# Mutating a nanobody against the KEOPS Pcc1-like subunit

The starting design was a 123-residue nanobody (VHH) modelled against the Pcc1-like subunit of the KEOPS complex from Methanosarcinaceae. All complexes described here were computed, and the binding outcomes drawn from them are predictions rather than measurements.

Target sequence: MKLSAEFTFETETAEKIYQAVLPELNENFSERSKIGLTLKGADRLVLTVKAEDAVSLRSALNTWFRLIQIAQEVLEVTAKA

Starting nanobody: QLQLQESGPGLVKPSETLSLTCTVSGGSISSGNYSWGWIRQPPGKGLEWIGHIYNGRFTRYNPSLENRVTISVDTSKNQFSLKLSSVTAADTAVYYCARDEFLSGPEEEYDVRGQGTLVTVSS

Numbering runs sequentially along each chain and follows no antibody scheme.

The nanobody's CDR2 lay against a target helix and the loop after it. Its Tyr54, Asn55 and Phe58 covered target Leu22, Pro23 and Leu25, and its Arg60 reached target Phe29. From CDR1, Asn33 hydrogen-bonded to target Tyr18.

CDR3 ran along a target strand, where its Leu103 and Ser104 formed main-chain hydrogen bonds with target Ile35. Binder Phe102 rested on the sheet, while Asp100 and Glu109 made salt bridges to target Lys34.

## H52F

H52F, in CDR2, was predicted to be deleterious, so the starting sequence remained the working design. His52 had no persistent target contact, yet the mutant could not be placed reliably on the target. The contacts did not explain this, although a larger, nonpolar ring may have fitted poorly near target Asn26.

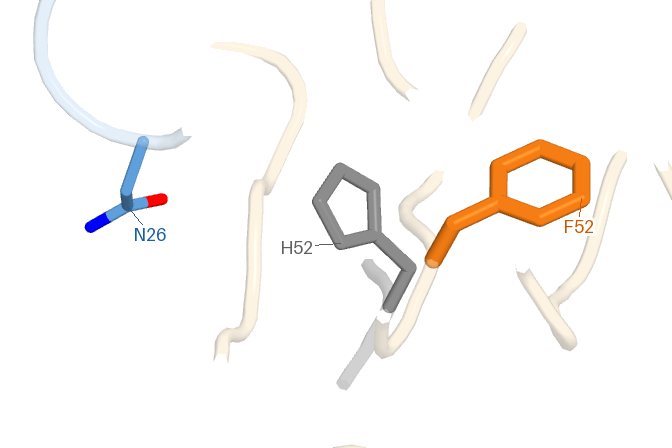
H52F beside target Asn26, with the old side chain in gray, the new one in orange and the target in blue. Throughout, dashed lines are the polar contacts of just the one model drawn; some don't hold up in repeat predictions, and the text doesn't count them.

## E107H

Predicted affinity was higher with E107H in CDR3, and this mutant became the working design. Glu107 had rested against target Phe29, whereas histidine made no lasting contact in this model. The benefit may therefore have come from removing a negative charge beside a hydrophobic ring in a rather acidic stretch of the target.

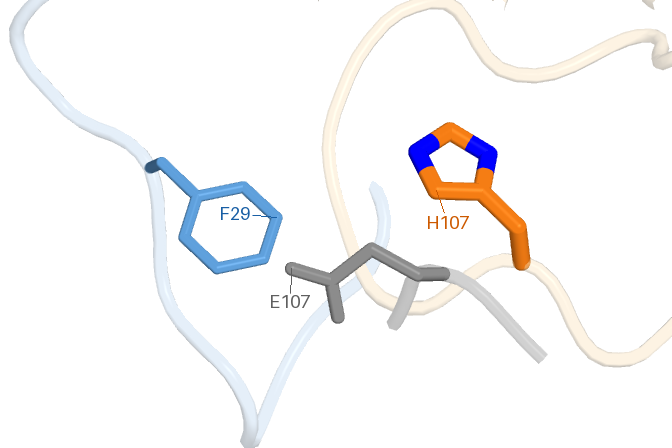
E107H shown with target Phe29.

## S104Y

S104Y was predicted to be severely damaging and was dropped. In CDR3, Ser104 had nestled against target Leu25 and Ile35 and hydrogen-bonded to the backbone of each. With tyrosine, no dependable binding arrangement emerged, which suggested that the site had too little room for an aromatic ring.

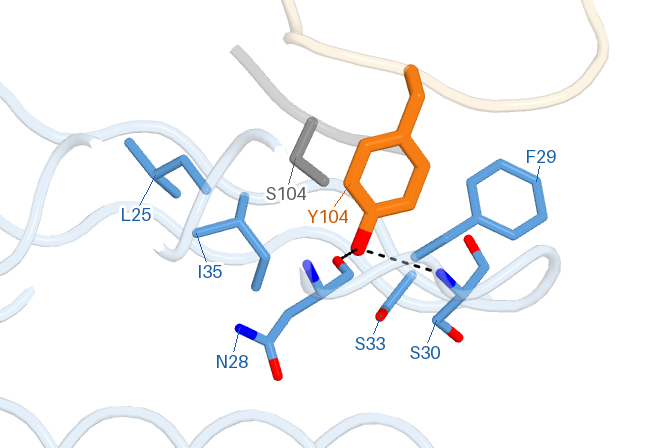
S104Y among target Leu25, Phe29, Ser33 and Ile35.

## Y54F

Y54F, in CDR2, was predicted to be neutral and was not adopted. Phenylalanine still lay against target Leu22 and Leu25, but lacked tyrosine's hydrogen bond to the Leu22 backbone and its contact with target Asn26. In this background, the ring appeared to matter more than the hydroxyl.

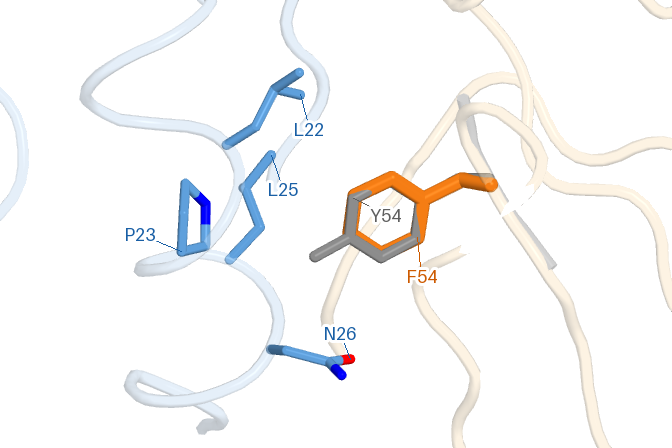
Y54F with target Leu22, Pro23, Leu25 and Asn26.

## G105S

The G105S mutant underperformed badly in silico, so glycine stayed. This CDR3 residue had only grazed target Phe29, Ser30, Ser33 and Lys34, but serine left the nanobody's placement uncertain. Glycine fits tight spaces and adopts backbone angles that other residues disfavor, and either property could have been needed here.

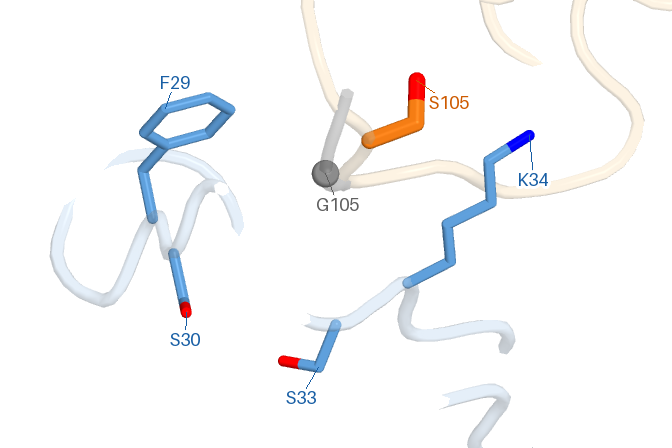
G105S near target Phe29, Ser30, Ser33 and Lys34.

## F102W

F102W, in CDR3, was predicted to be tolerated without improving the design, and was not kept. Tryptophan preserved phenylalanine's contacts with target Lys34, Ile35, Thr48 and Lys50 and extended them to Gly36 and Val49. Elsewhere, binder Asn33 gained a hydrogen bond to target Thr38, while binder Asp100 lost its salt bridge to target Lys34. These gains and losses may have cancelled out.

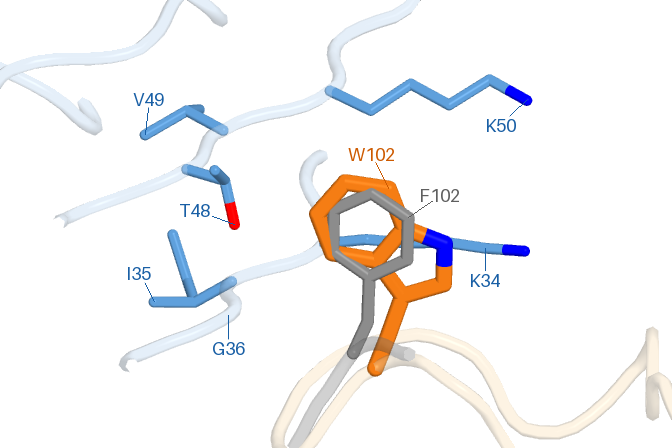
F102W over target Lys34, Ile35, Gly36, Thr48, Val49 and Lys50.

## R60K

R60K was predicted to be beneficial and joined E107H in the working design. Arg60, in CDR2, had leaned on target Phe29. Lysine instead lay against target Asn26 and hydrogen-bonded to its backbone. New hydrogen bonds also linked binder His52 to target Asn26 and binder Arg57 to target Gln19. The charge was unchanged, so the slimmer side chain probably helped by letting CDR2 settle against the helix.

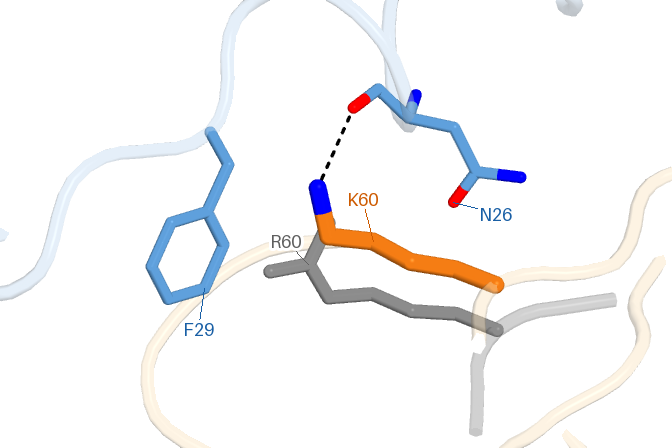
R60K with target Asn26 and Phe29.

## Y54H

Predicted affinity was much lower with Y54H, which was discarded. In the working design, Tyr54 hydrogen-bonded to the backbones of target Leu22 and Asn26. Histidine still touched target Leu22 and Leu25 but made neither bond. Binder Arg57 and Lys60 also lost their hydrogen bonds, although binder Pro106 gained contact with target Lys34. The smaller, more polar ring seemed to unsettle the surrounding CDR2 network.

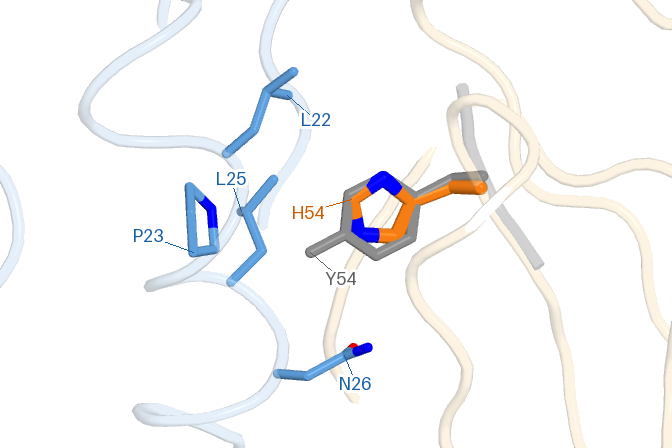
Y54H alongside target Leu22, Pro23, Leu25 and Asn26.

## F58Y

F58Y left predicted affinity about the same, and phenylalanine was retained. Either ring at this CDR2 position covered target Leu22 and Pro23, and the added hydroxyl found no bonding partner on the target. Contacts from binder Arg57 to target Gln19 and from binder His107 to target Phe29 disappeared at little apparent cost.

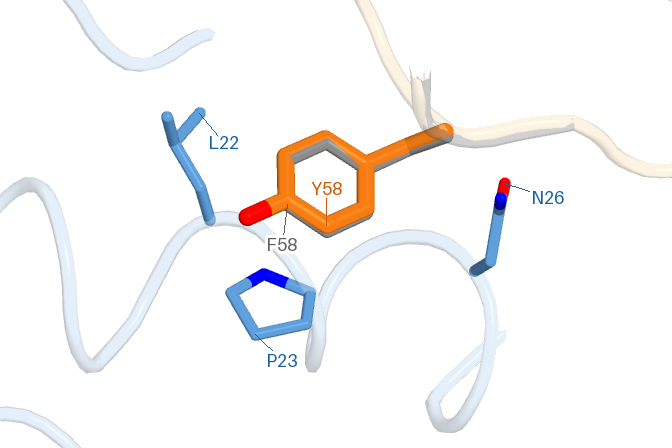
F58Y next to target Leu22, Pro23 and Asn26.

## T59H

T59H, in CDR2, was predicted to be deleterious and was set aside. Both threonine and histidine hydrogen-bonded to target Asn26 through their main chain, so the contacts offered no explanation. Threonine's preference for extended backbone conformations may have helped to shape this segment.

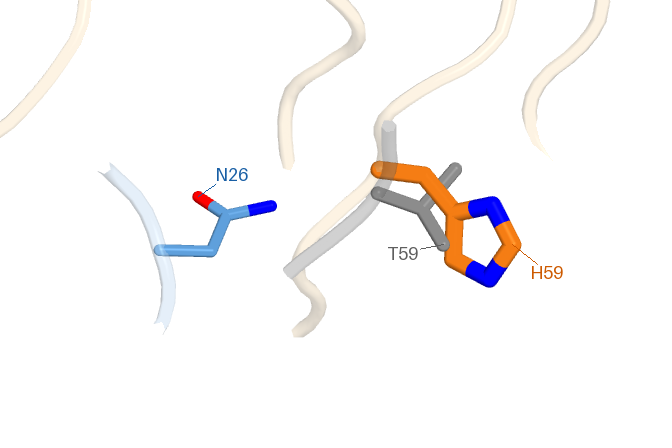
T59H shown with target Asn26.

## Y54N

The Y54N mutant underperformed the working design in silico and was not kept. Asparagine hydrogen-bonded to target Asn26 but gave up the ring's packing against target Leu22 and Leu25. Binder Phe58 and Ser104 gained hydrogen bonds to target Asn26 and Asn28, respectively, while binder Glu109 lost a salt bridge to target Lys50. The new polar contacts apparently fell short of replacing tyrosine, though they may explain why asparagine cost less than histidine.

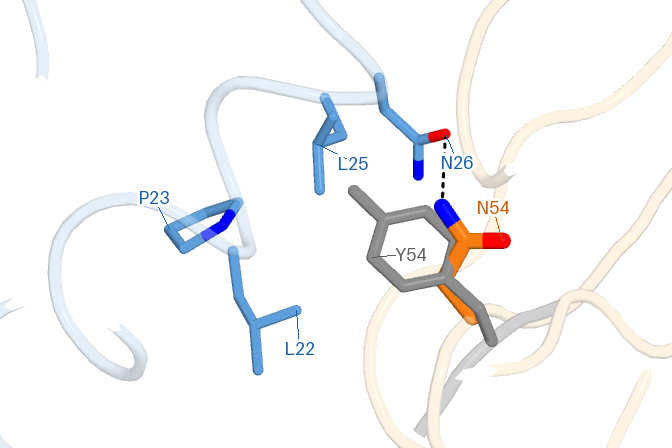
Y54N facing target Leu22, Pro23, Leu25 and Asn26.

## R57K

R57K, in CDR2, was predicted to be neutral, and arginine stayed. Lysine gave up the hydrogen bond to target Gln19 and formed no stable contact in its place. As with F58Y, that bond appeared dispensable, which is common when water can satisfy both partners.

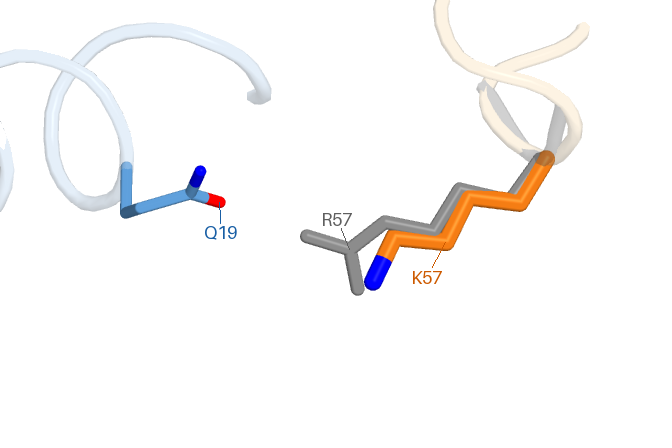
R57K beside target Gln19.

## S104D

S104D was predicted to be strongly deleterious and was rejected. Serine's hydrogen bonds to the backbones of target Leu25 and Ile35 gave way to a complex with no well-defined arrangement. Aspartate is far smaller than tyrosine, but its charged side chain cannot donate a hydrogen bond to a backbone carbonyl. Together, the two substitutions suggested a need for a small, neutral donor.

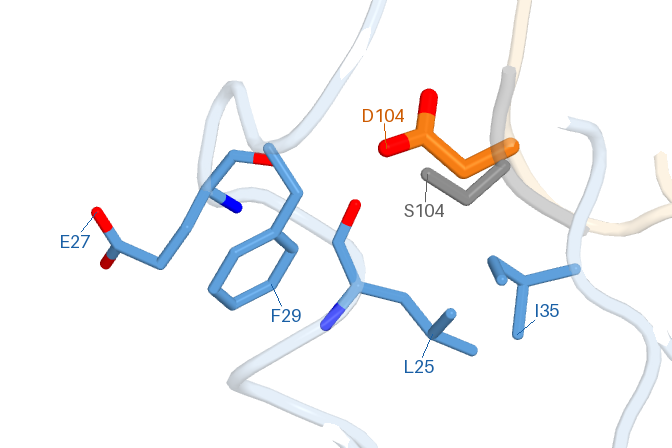
S104D among target Leu25, Glu27, Phe29 and Ile35.

## G105T

Predicted affinity fell sharply with G105T, and the working design was unchanged. Where glycine had skimmed the target around Ser30 and Ser33, threonine yielded no trustworthy model of the complex. Its branched side chain adds bulk and restricts the backbone, consistent with either explanation for G105S.

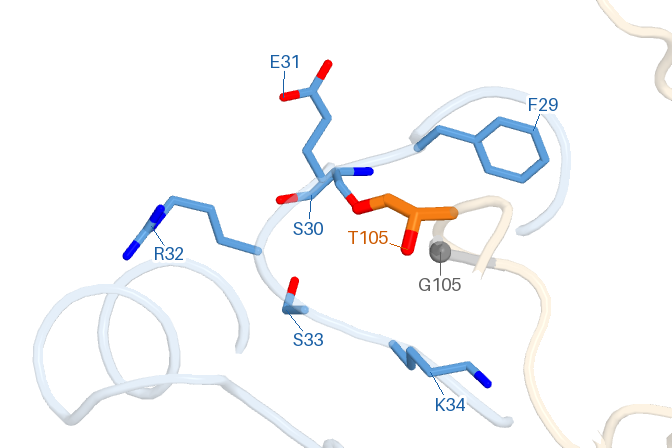
G105T beside the target segment from Phe29 to Lys34.

## G105W

G105W was predicted to be highly damaging and was dropped. Tryptophan did not turn glycine's light contacts into useful packing with target Phe29, and the binding mode became uncertain. Small, branched and large replacements had all fared badly, so the position probably had little tolerance for any side chain.

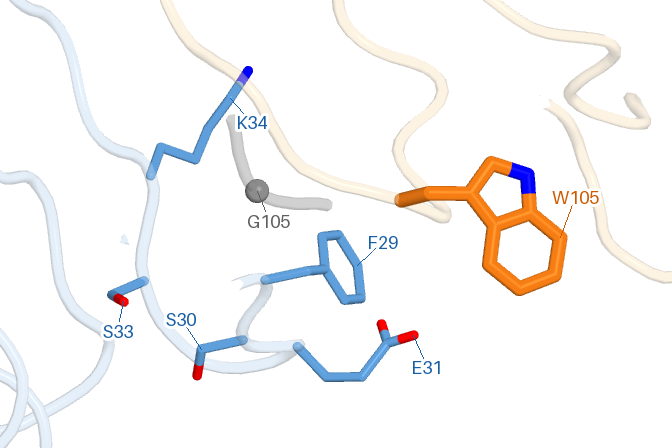
G105W laid onto the working design's pose, with target Phe29, Ser30, Glu31, Ser33 and Lys34.

## P106A

The CDR3 mutant P106A underperformed by a wide margin in silico, so proline was retained. Alanine kept the contact with target Glu31 and added a main-chain hydrogen bond to target Ser30. Over in CDR2, however, Arg57 and Lys60 lost their bonds to target Gln19 and Asn26. Proline's rigidity may have held CDR3 in a shape that seated the whole nanobody.

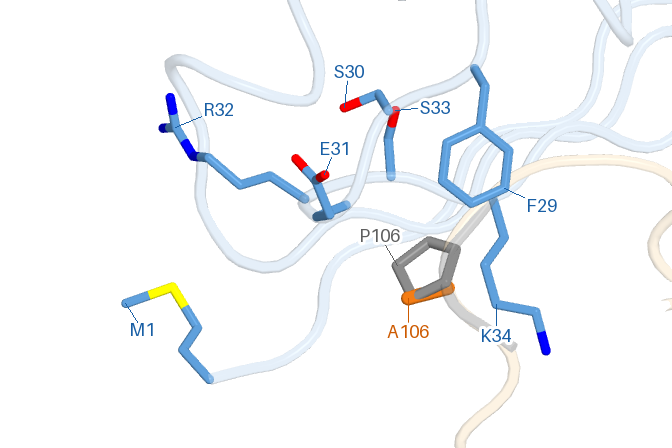
P106A with target Met1 and the segment from Phe29 to Lys34.

## E108L

E108L, in CDR3, was predicted to be advantageous and was added to the working design. Neither glutamate nor leucine touched the target consistently, so the effect seemed indirect. Binder Pro106 and Glu109 gained packing against target Lys34, while Glu109 lost its salt bridge to target Lys50. Binder Asn33 exchanged packing against target Thr38 for a hydrogen bond. Removing a charge next to Glu109 may have let the loop sit more closely around target Lys34.

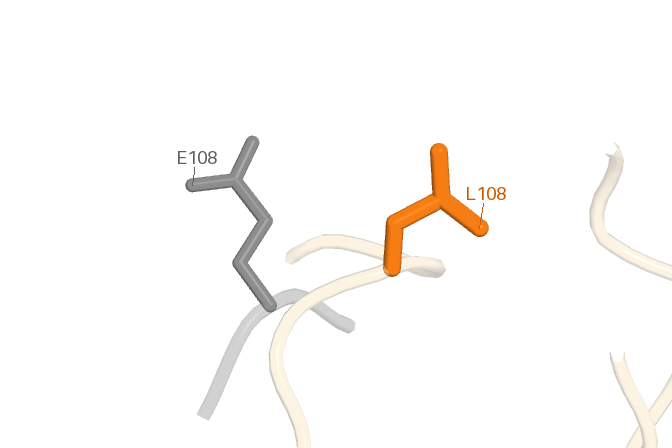
E108L, with no target residue near enough to be drawn.

## G32I

Predicted affinity was lower with G32I in CDR1, and it was not carried forward. Glycine had brushed target Tyr18 and Leu37, and isoleucine kept only a faint contact with Tyr18. So small a difference explained little, though a branched residue may have strained the loop.

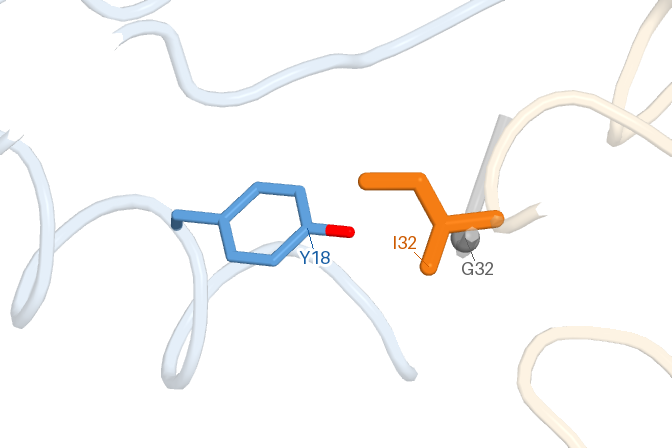
G32I near target Tyr18.

## K60W

K60W was predicted to be very damaging, and lysine stayed. Lys60 had lain along target Asn26 and bonded to its backbone, whereas the tryptophan mutant found no convincing position on the target. A rigid, bulky ring was probably a poor substitute for a flexible, positively charged chain at the end of the helix.

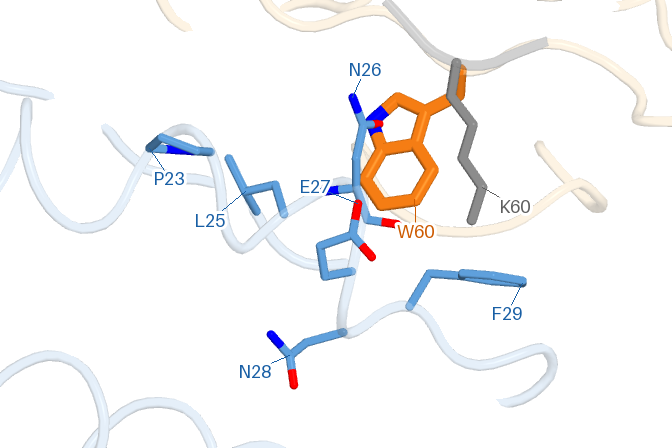
K60W laid onto the working design's pose, with target Pro23 and the segment from Leu25 to Phe29.

## E107H+R60K+E108L

The best design overall carried E107H+R60K+E108L. It far outperformed the starting nanobody in silico, and its interface was predicted with confidence.

Final nanobody: QLQLQESGPGLVKPSETLSLTCTVSGGSISSGNYSWGWIRQPPGKGLEWIGHIYNGRFTKYNPSLENRVTISVDTSKNQFSLKLSSVTAADTAVYYCARDEFLSGPHLEYDVRGQGTLVTVSS

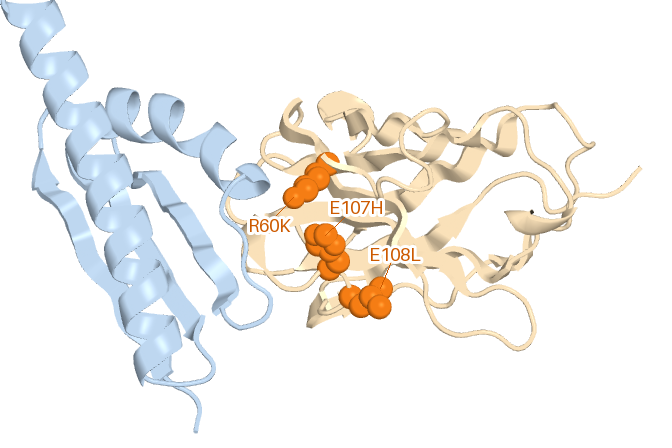
The whole final complex, with the target in pale blue, the binder in pale orange and the side chains of E107H+R60K+E108L as orange spheres.

## What the predictions favored against this target

Along the target helix, the predictions favored aromatic rings at binder positions 54 and 58 to cover target Leu22, Pro23 and Leu25. Tyrosine and phenylalanine performed alike where compared, but histidine and asparagine at 54 were costly. Target Asn26 served as a polar hub for binder His52, Tyr54, Thr59 and Lys60. Lysine was preferred over arginine at 60, while phenylalanine at 52, histidine at 59 and tryptophan at 60 were disfavored. Position 57 accepted either arginine or lysine.

Along the target strand, the favored design kept the main-chain bonds from binder Leu103 and Ser104 to target Ile35, an aromatic residue at binder 102, and the binder's acidic Asp100 and Glu109 around target Lys34. Binder Ser104, Gly105 and Pro106 were best left alone, since every replacement tried sharply lowered predicted affinity. Glycine was also preferred over isoleucine at binder 32.

The room for improvement in CDR3 lay at the edge of the interface, where the predictions favored histidine at 107 and leucine at 108 over glutamate, even though these residues made little or no direct contact with the target.